# Design review: a minibinder against a VanZ-like domain

The starting design is a 63-residue minibinder that lays two helices across a largely hydrophobic face of a VanZ-like domain-containing protein from Sphingomonadales.

Target: MDWYEIKNWLELSTGLPRDSLHIYAGIGVQLFVALVSRRSLASTVPWLFVVFAAFANEFYDYSVVQAPQNREATYFAESISDIWNTLLLPTLFLVIARFWPNWLTAKPKKRKN

Starting design: QSPYLAGLSPRQRRVIRAMRRFIARLLERVLKREGNPPSTRRAVRLFLRRLDAAVVFAIRKSQ

All structures and effects on binding described here are computed, not measured. Residues belong to the binder unless marked as the target's.

Helix 1 hydrogen-bonds to the target's backbone through Arg11, Gln12 and Arg33, while the nonpolar side chains between them cover target Leu16, Tyr24, Ile27, Leu31 and Leu35. Helix 2 runs back alongside, placing Ala43 on target Leu104, Phe47 on target Phe93, Val55 on target Ile23 and Tyr24, and Ile59 on target Leu16 and Pro17.

## 1. G35D and F47L

With G35D and F47L in place, the target is predicted to be engaged better than by the starting design. Leu47 keeps the contact with target Phe93 and trades target Ile27 for Leu104, while loop position 35 makes no stable contact either way. Leucine may fit this hydrophobic patch better, though the mutations are not tested separately. Both enter the working design.

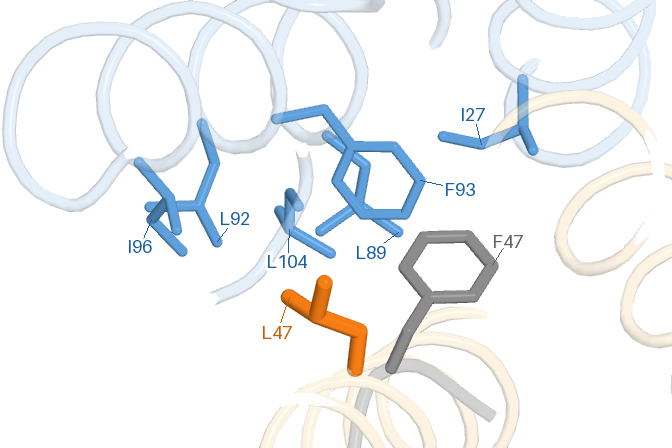
F47L near target Ile27, Phe93 and Leu104, with the old side chain gray, the new one orange and target residues blue. In every panel, a dashed line is a polar contact in that particular model; the text goes by what most predictions agree on, which may be fewer bonds.

## 2. R11Q, L46R and A58S

This variant gains predicted affinity. Where Leu46 has no lasting contact, Arg46 hydrogen-bonds to the backbone of target Trp103, Leu104 and Ala106, and nearby Arg42 also joins the interface. Ser58 adds a hydrogen bond to target Ser20, and Gln11, like the arginine it replaces, bonds to backbone. The added polar contacts plausibly share the credit, and all three mutations carry forward.

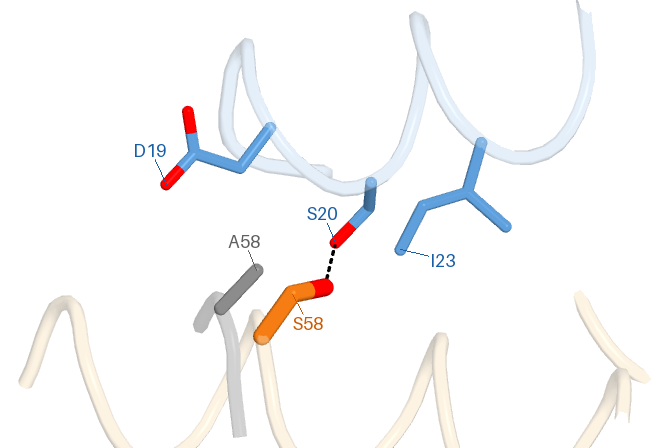
A58S beside target Asp19, Ser20 and Ile23.

## 3. F22I and L51A

In predicted binding, F22I and L51A leave the binder on par with the working design. Position 22 stays out of the interface. Leu51 rests on target Tyr24 and Leu89, whereas alanine only grazes target Ile27 and Leu89, so the leucine's bulk appears dispensable. Neither mutation is kept.

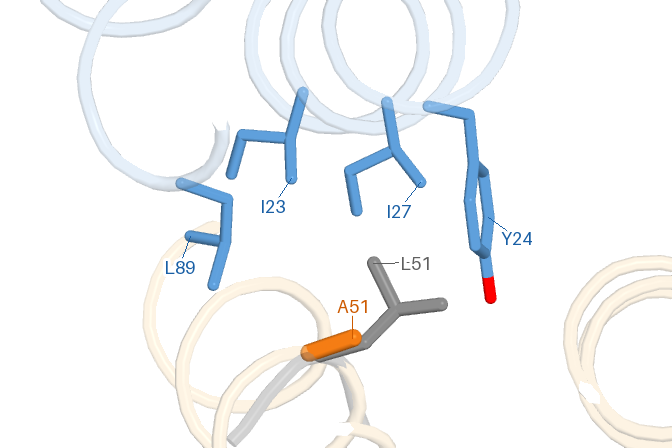
L51A among target Tyr24, Ile27 and Leu89.

## 4. A54D and S62H

With A54D and S62H, modelled engagement is far worse, and the pair is dropped. In the working design, Ala54 lies against target Ile23 and Leu89, and Ser62 against target Pro17. The variant cannot be placed reliably, so its contacts are unknown. Burying a carboxylate between hydrophobic side chains is a likely cost, although the histidine may contribute.

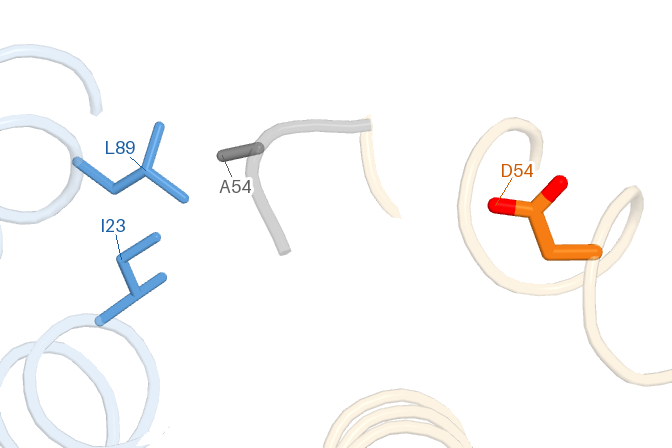
A54D near target Ile23 and Leu89, with the variant laid onto the earlier design's pose.

## 5. D35L and R50I

The D35L and R50I variant is computed to gain affinity. Leu35 reaches target Thr105, which the aspartate does not. Ile50 settles on target Phe93, replacing an arginine that merely brushes target Leu89. Each swaps a little-used charge for nonpolar packing, which may explain the gain. Both join the working design.

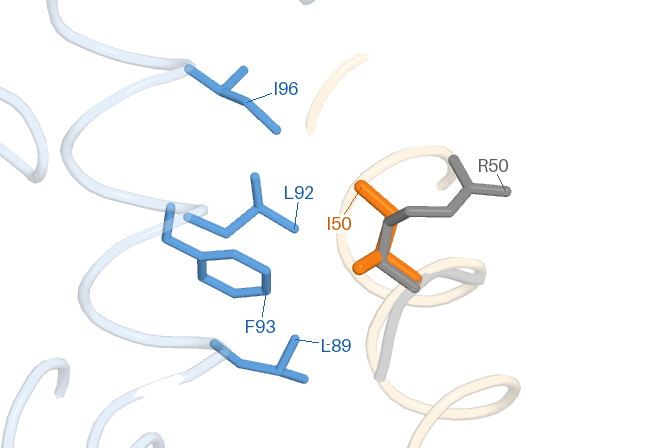
R50I facing target Leu89, Leu92, Phe93 and Ile96.

## 6. K32R and S39A

K32R and S39A are expected to make the binder no better or worse than the working design. Neither lysine nor arginine at 32 holds on to the target, and Ala39 meets target Thr105 as serine does, suggesting that the hydroxyl matters little. The working design is unchanged.

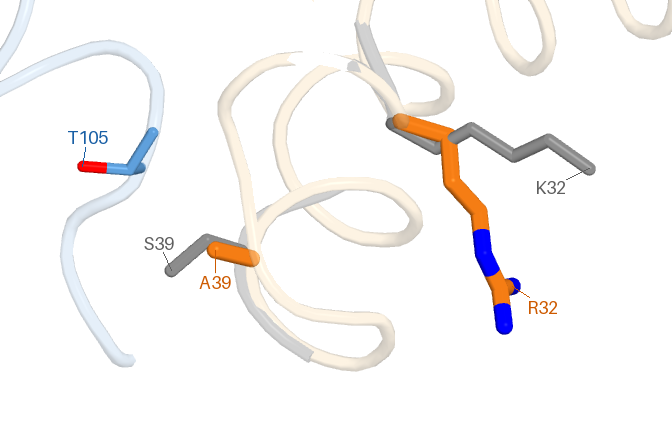
S39A and K32R, shown with target Thr105.

## 7. S39Q and R46I

With S39Q and R46I, the target is predicted to be engaged about as well as before. Ile46 gives up arginine's backbone hydrogen bonds but still lies against target Trp103 and Leu104. Gln39 stays on target Thr105, and Arg42 shifts a backbone bond from target Thr105 to Trp103. Packing and this shift may offset the lost bonds. Neither mutation is adopted.

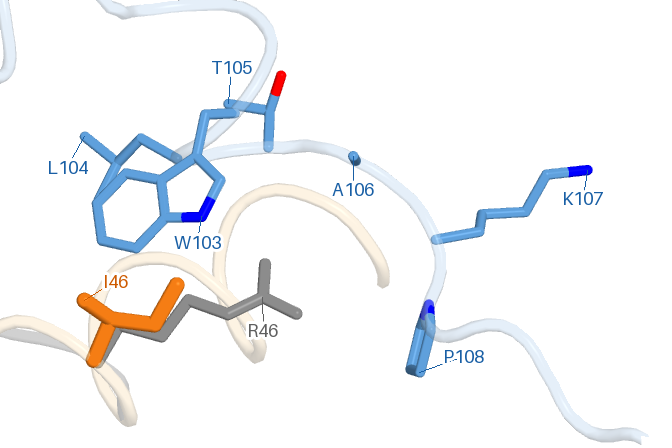
R46I beside the target segment from Trp103 to Pro108.

## 8. Q11K and I23Y

This variant keeps its predicted affinity. Lys11 bonds to the backbone of target Leu12 as well as Ser13. Tyr23 retains isoleucine's contacts with target Ile27 and Leu31, extends to target Tyr24 and Gly28, and adds a backbone hydrogen bond. The contacts do not explain why no gain follows, and the working design stands.

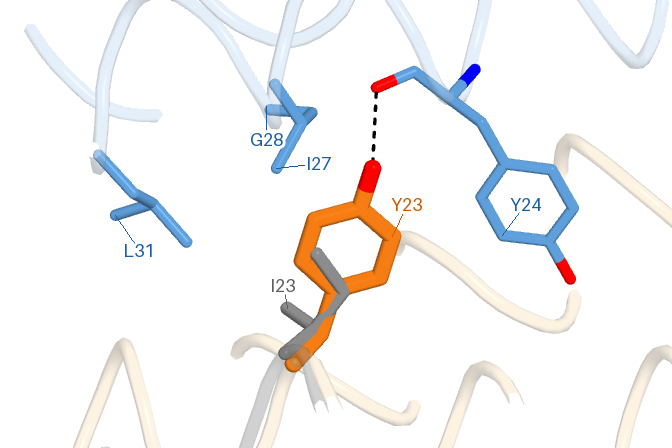
I23Y against target Tyr24, Ile27, Gly28 and Leu31.

## 9. A54W and I59Q

In modelled binding, A54W and I59Q make the binder far inferior, and both are discarded. Trp54 reaches beyond target Leu89 to Ile23, Trp84 and Leu88. Gln59 trades packing on target Leu16 and Pro17 for a hydrogen bond to target Ser20, and Ser58 loses its contacts. The indole may wedge helix 2 out of position, while glutamine covers a hydrophobic patch poorly.

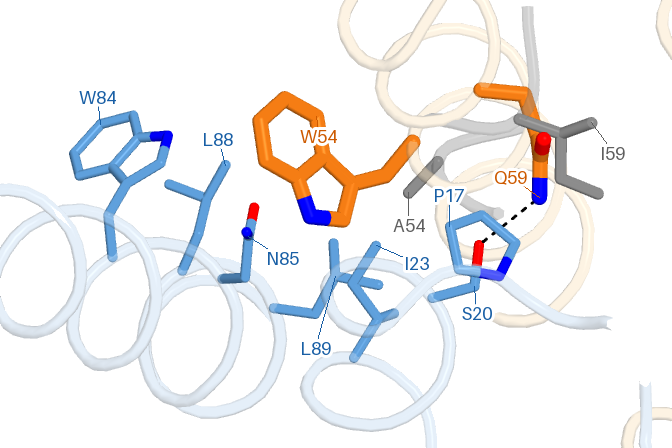
A54W and I59Q with target Pro17, Ser20, Ile23, Trp84 and Leu89.

## 10. Q11R, L35G and R46F

With these three mutations, predicted engagement is worse than in the working design. Arg11 still bonds to backbone, but Gly35 only skims target Thr105, and Arg42 lets go of that residue. Phe46 touches target Trp103 but loses the backbone bonds and the contact with target Leu104. A looser hold on this whole segment is the probable cause. None is kept.

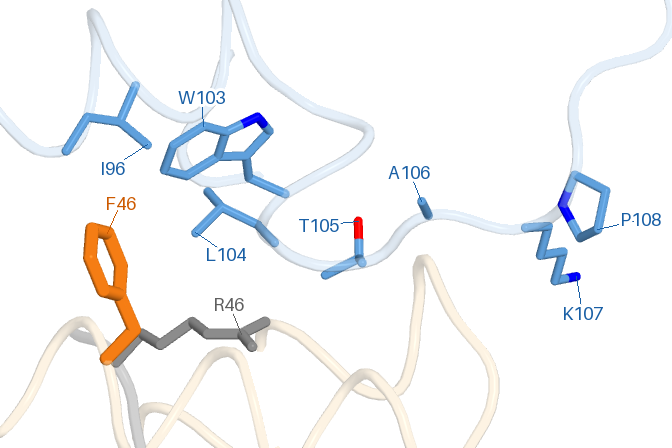
R46F near target Trp103, Leu104, Thr105 and Ala106.

## 11. Q11R and Q12N

The Q11R and Q12N variant holds its computed affinity. Arg11 adds a backbone bond to target Leu12 and a contact with target Gly15, while the shorter Asn12 loses glutamine's bond to that glycine and most of its packing. The effects may cancel, or both may be small. Neither mutation carries forward.

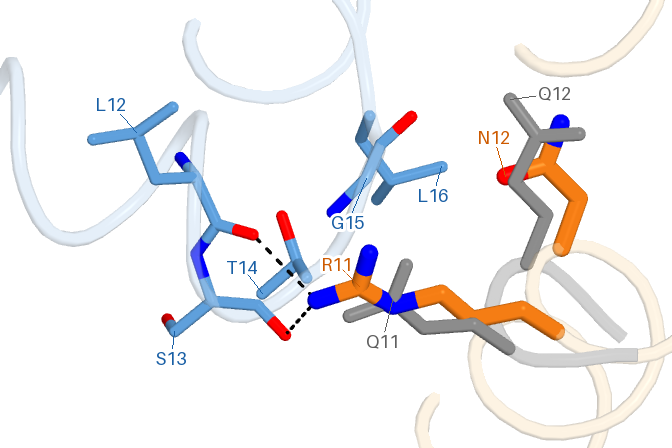
Q11R and Q12N along target Leu12 to Leu16.

## 12. V15R and A43I

V15R and A43I are predicted to leave the binder far inferior to the working design. Arg15 meets target Thr14 and Leu16 as valine does, and Ile43 adds target Thr105 to Leu104, but Gln12, Arg33 and Ser39 each lose packing. A charge at a nonpolar site, crowding where alanine fits closely, or both could be responsible. The pair is rejected.

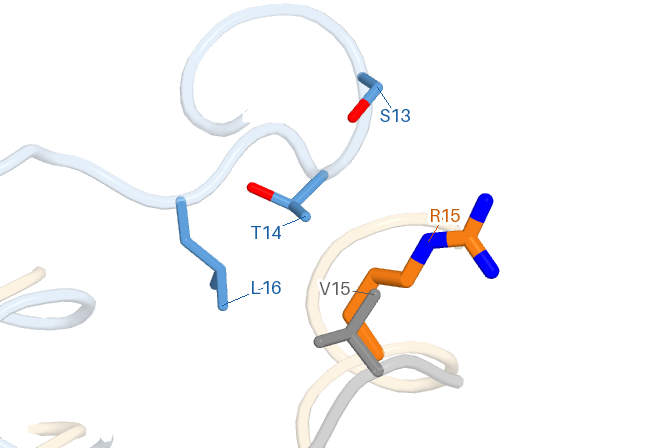
V15R beside target Ser13, Thr14 and Leu16.

## 13. Q11E, I16L and R29K

With Q11E, I16L and R29K, modelled engagement is worse. Leu16 and Lys29 pack more closely than their predecessors, but Glu11 loses the backbone bond to target Ser13, and Gln12 and Ile59 come off target Leu16. Unlike glutamine, lysine or arginine, a glutamate side chain cannot donate a hydrogen bond to a carbonyl, which may account for the decline. All three are set aside.

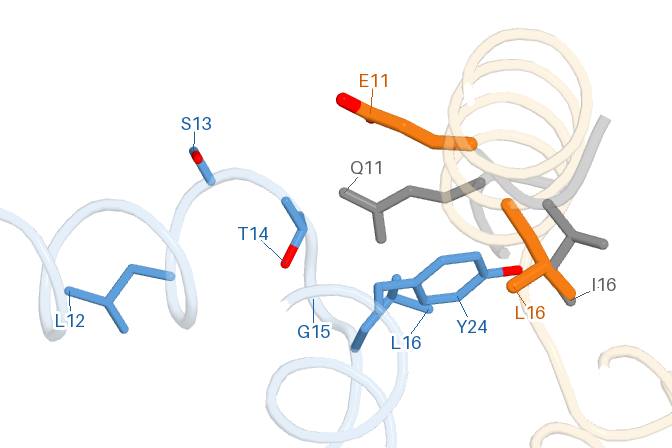
Q11E and I16L with target Ser13, Thr14, Leu16 and Tyr24.

## 14. I16Y, L51I and S62R

This variant suffers a large loss of predicted affinity and is not kept. Position 16 remains marginal, Ile51 leaves target Tyr24 for Ile27 and Phe93, and Arg62 adds a salt bridge to target Asp19. These contacts do not explain so large a drop. A β-branched residue at 51 might alter how the helix seats, but that is conjecture.

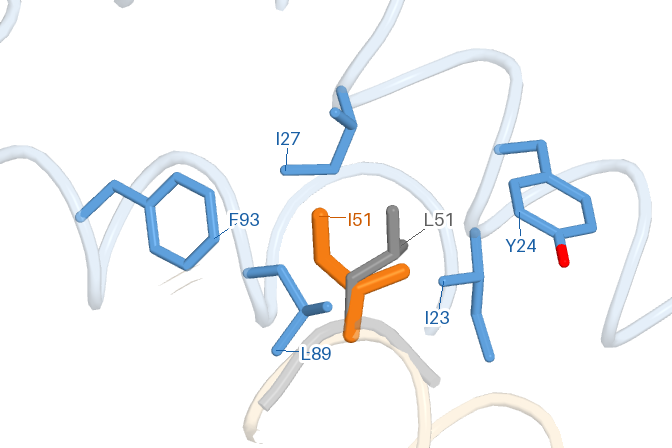
L51I among target Tyr24, Ile27, Leu89 and Phe93.

## 15. L47Y and I59W

In computed binding, L47Y and I59W make the binder inferior to the working design. Tyr47 gains target Leu41 and a bond to the backbone of target Phe93. However, Trp59 and Gln12 lose target Leu16, and Val55 loses target Ile23. Either ring could be disturbing the fit at that end of the interface. Both are dropped.

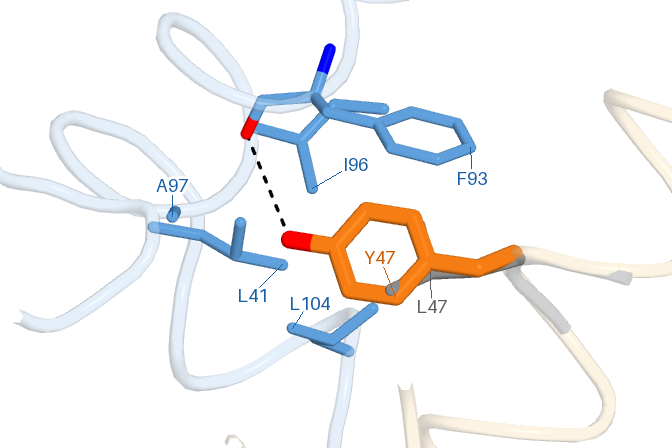
L47Y near target Leu41, Phe93 and Leu104.

## 16. L26A and A54S

With L26A and A54S, the target is expected to be engaged about as well as by the working design. Ala26 still reaches target Leu31, and Ser54 still sits on target Leu89. Position 26 seems not to need bulk, and position 54 accepts a small, uncharged polar group. The working design stays.

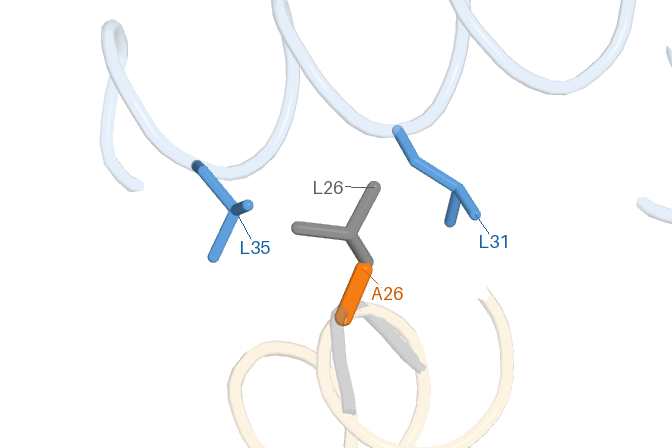
L26A beside target Leu31 and Leu35.

## 17. E34Y, L47M and V55W

This variant loses predicted affinity by a wide margin. Tyr34 adds backbone bonds to target Arg38 and Ser40, and Met47 adds target Leu41 to leucine's partners. Trp55 moves from target Ile23 to Ser20, while Ser58 loses target Asp19 and Ile59 loses target Leu16. Crowding by the tryptophan is plausible, though not isolated. None is adopted.

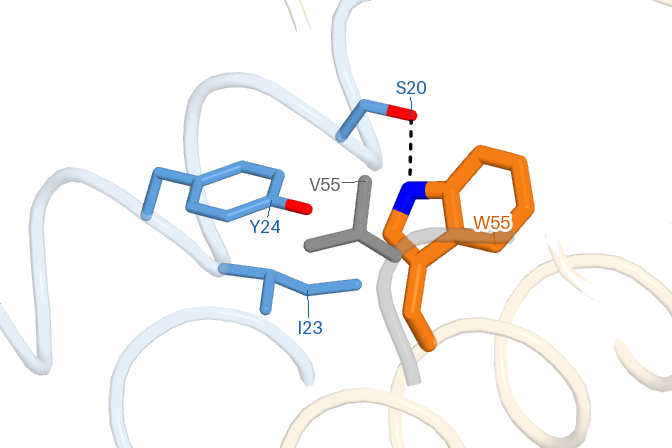
V55W against target Ser20, Ile23 and Tyr24.

## 18. I16V, L26F and I59V

In predicted binding, these mutations leave the binder on par with the working design, which is retained. Val16 stays peripheral, Phe26 meets target Leu31 as leucine does, and Val59 keeps target Pro17 while losing target Leu16. That loss alone therefore seems insufficient to explain the declines in variants 9 and 15.

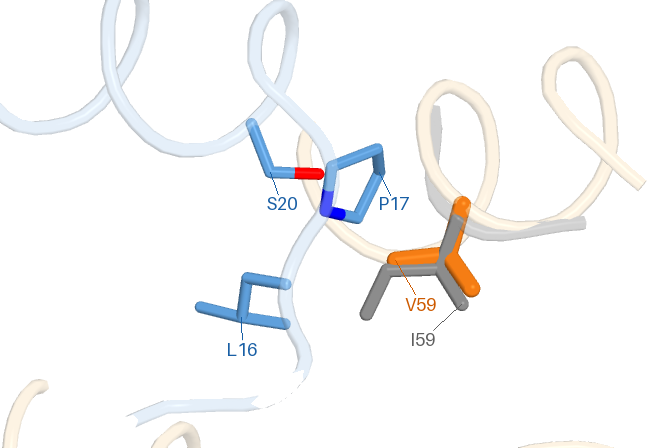
I59V near target Leu16, Pro17 and Ser20.

## The final design and what the target favors

The best design is variant 5, which is predicted to bind far better than the starting design. It carries R11Q, G35L, L46R, F47L, R50I and A58S.

Final design: QSPYLAGLSPQQRRVIRAMRRFIARLLERVLKRELNPPSTRRAVRRLLRILDAAVVFSIRKSQ

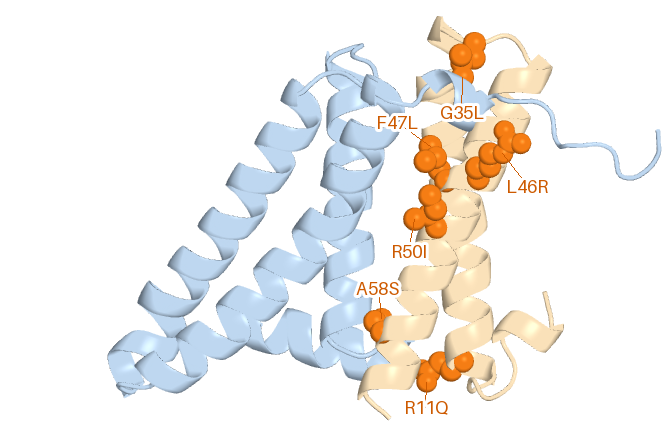
The final complex, with the target pale blue, the binder pale orange and side chains that differ from the start as orange spheres.

The predictions favor a hydrophobic center built from small and medium side chains. Val15, Met19, Ile23, Leu27 and Val30 follow the target from its Leu16 to its Leu35, while Leu47, Ile50, Leu51 and Val55 cover target Phe93, Leu89 and Tyr24. There is some latitude: position 23 accepts tyrosine, 26 alanine or phenylalanine, and 51 alanine.

At the edges, they favor hydrogen-bond donors: glutamine, lysine or arginine at 11 for the backbone around target Ser13, Arg33 for the backbone of target Leu35, and serine at 58 for target Ser20. Every improving variant also adds contact with the target segment from Trp103 to Lys107, finally held by residues including Leu35, Arg42 and Arg46. Isoleucine can serve at 46, so packing there may matter as much as hydrogen bonding.

They also favor keeping 54 small and uncharged, 43 small, and 15, 55 and 59 compact and aliphatic. Changes to avoid include charge at 15 or 54, glutamate at 11, tryptophan at 54, 55 or 59, and the combination of I16Y, L51I and S62R. Each warning comes from a variant with several mutations, so individual blame is inferred. Several of the poorest variants gain new contacts, which suggests that an added contact is worth little if it unsettles the fit of the two helices.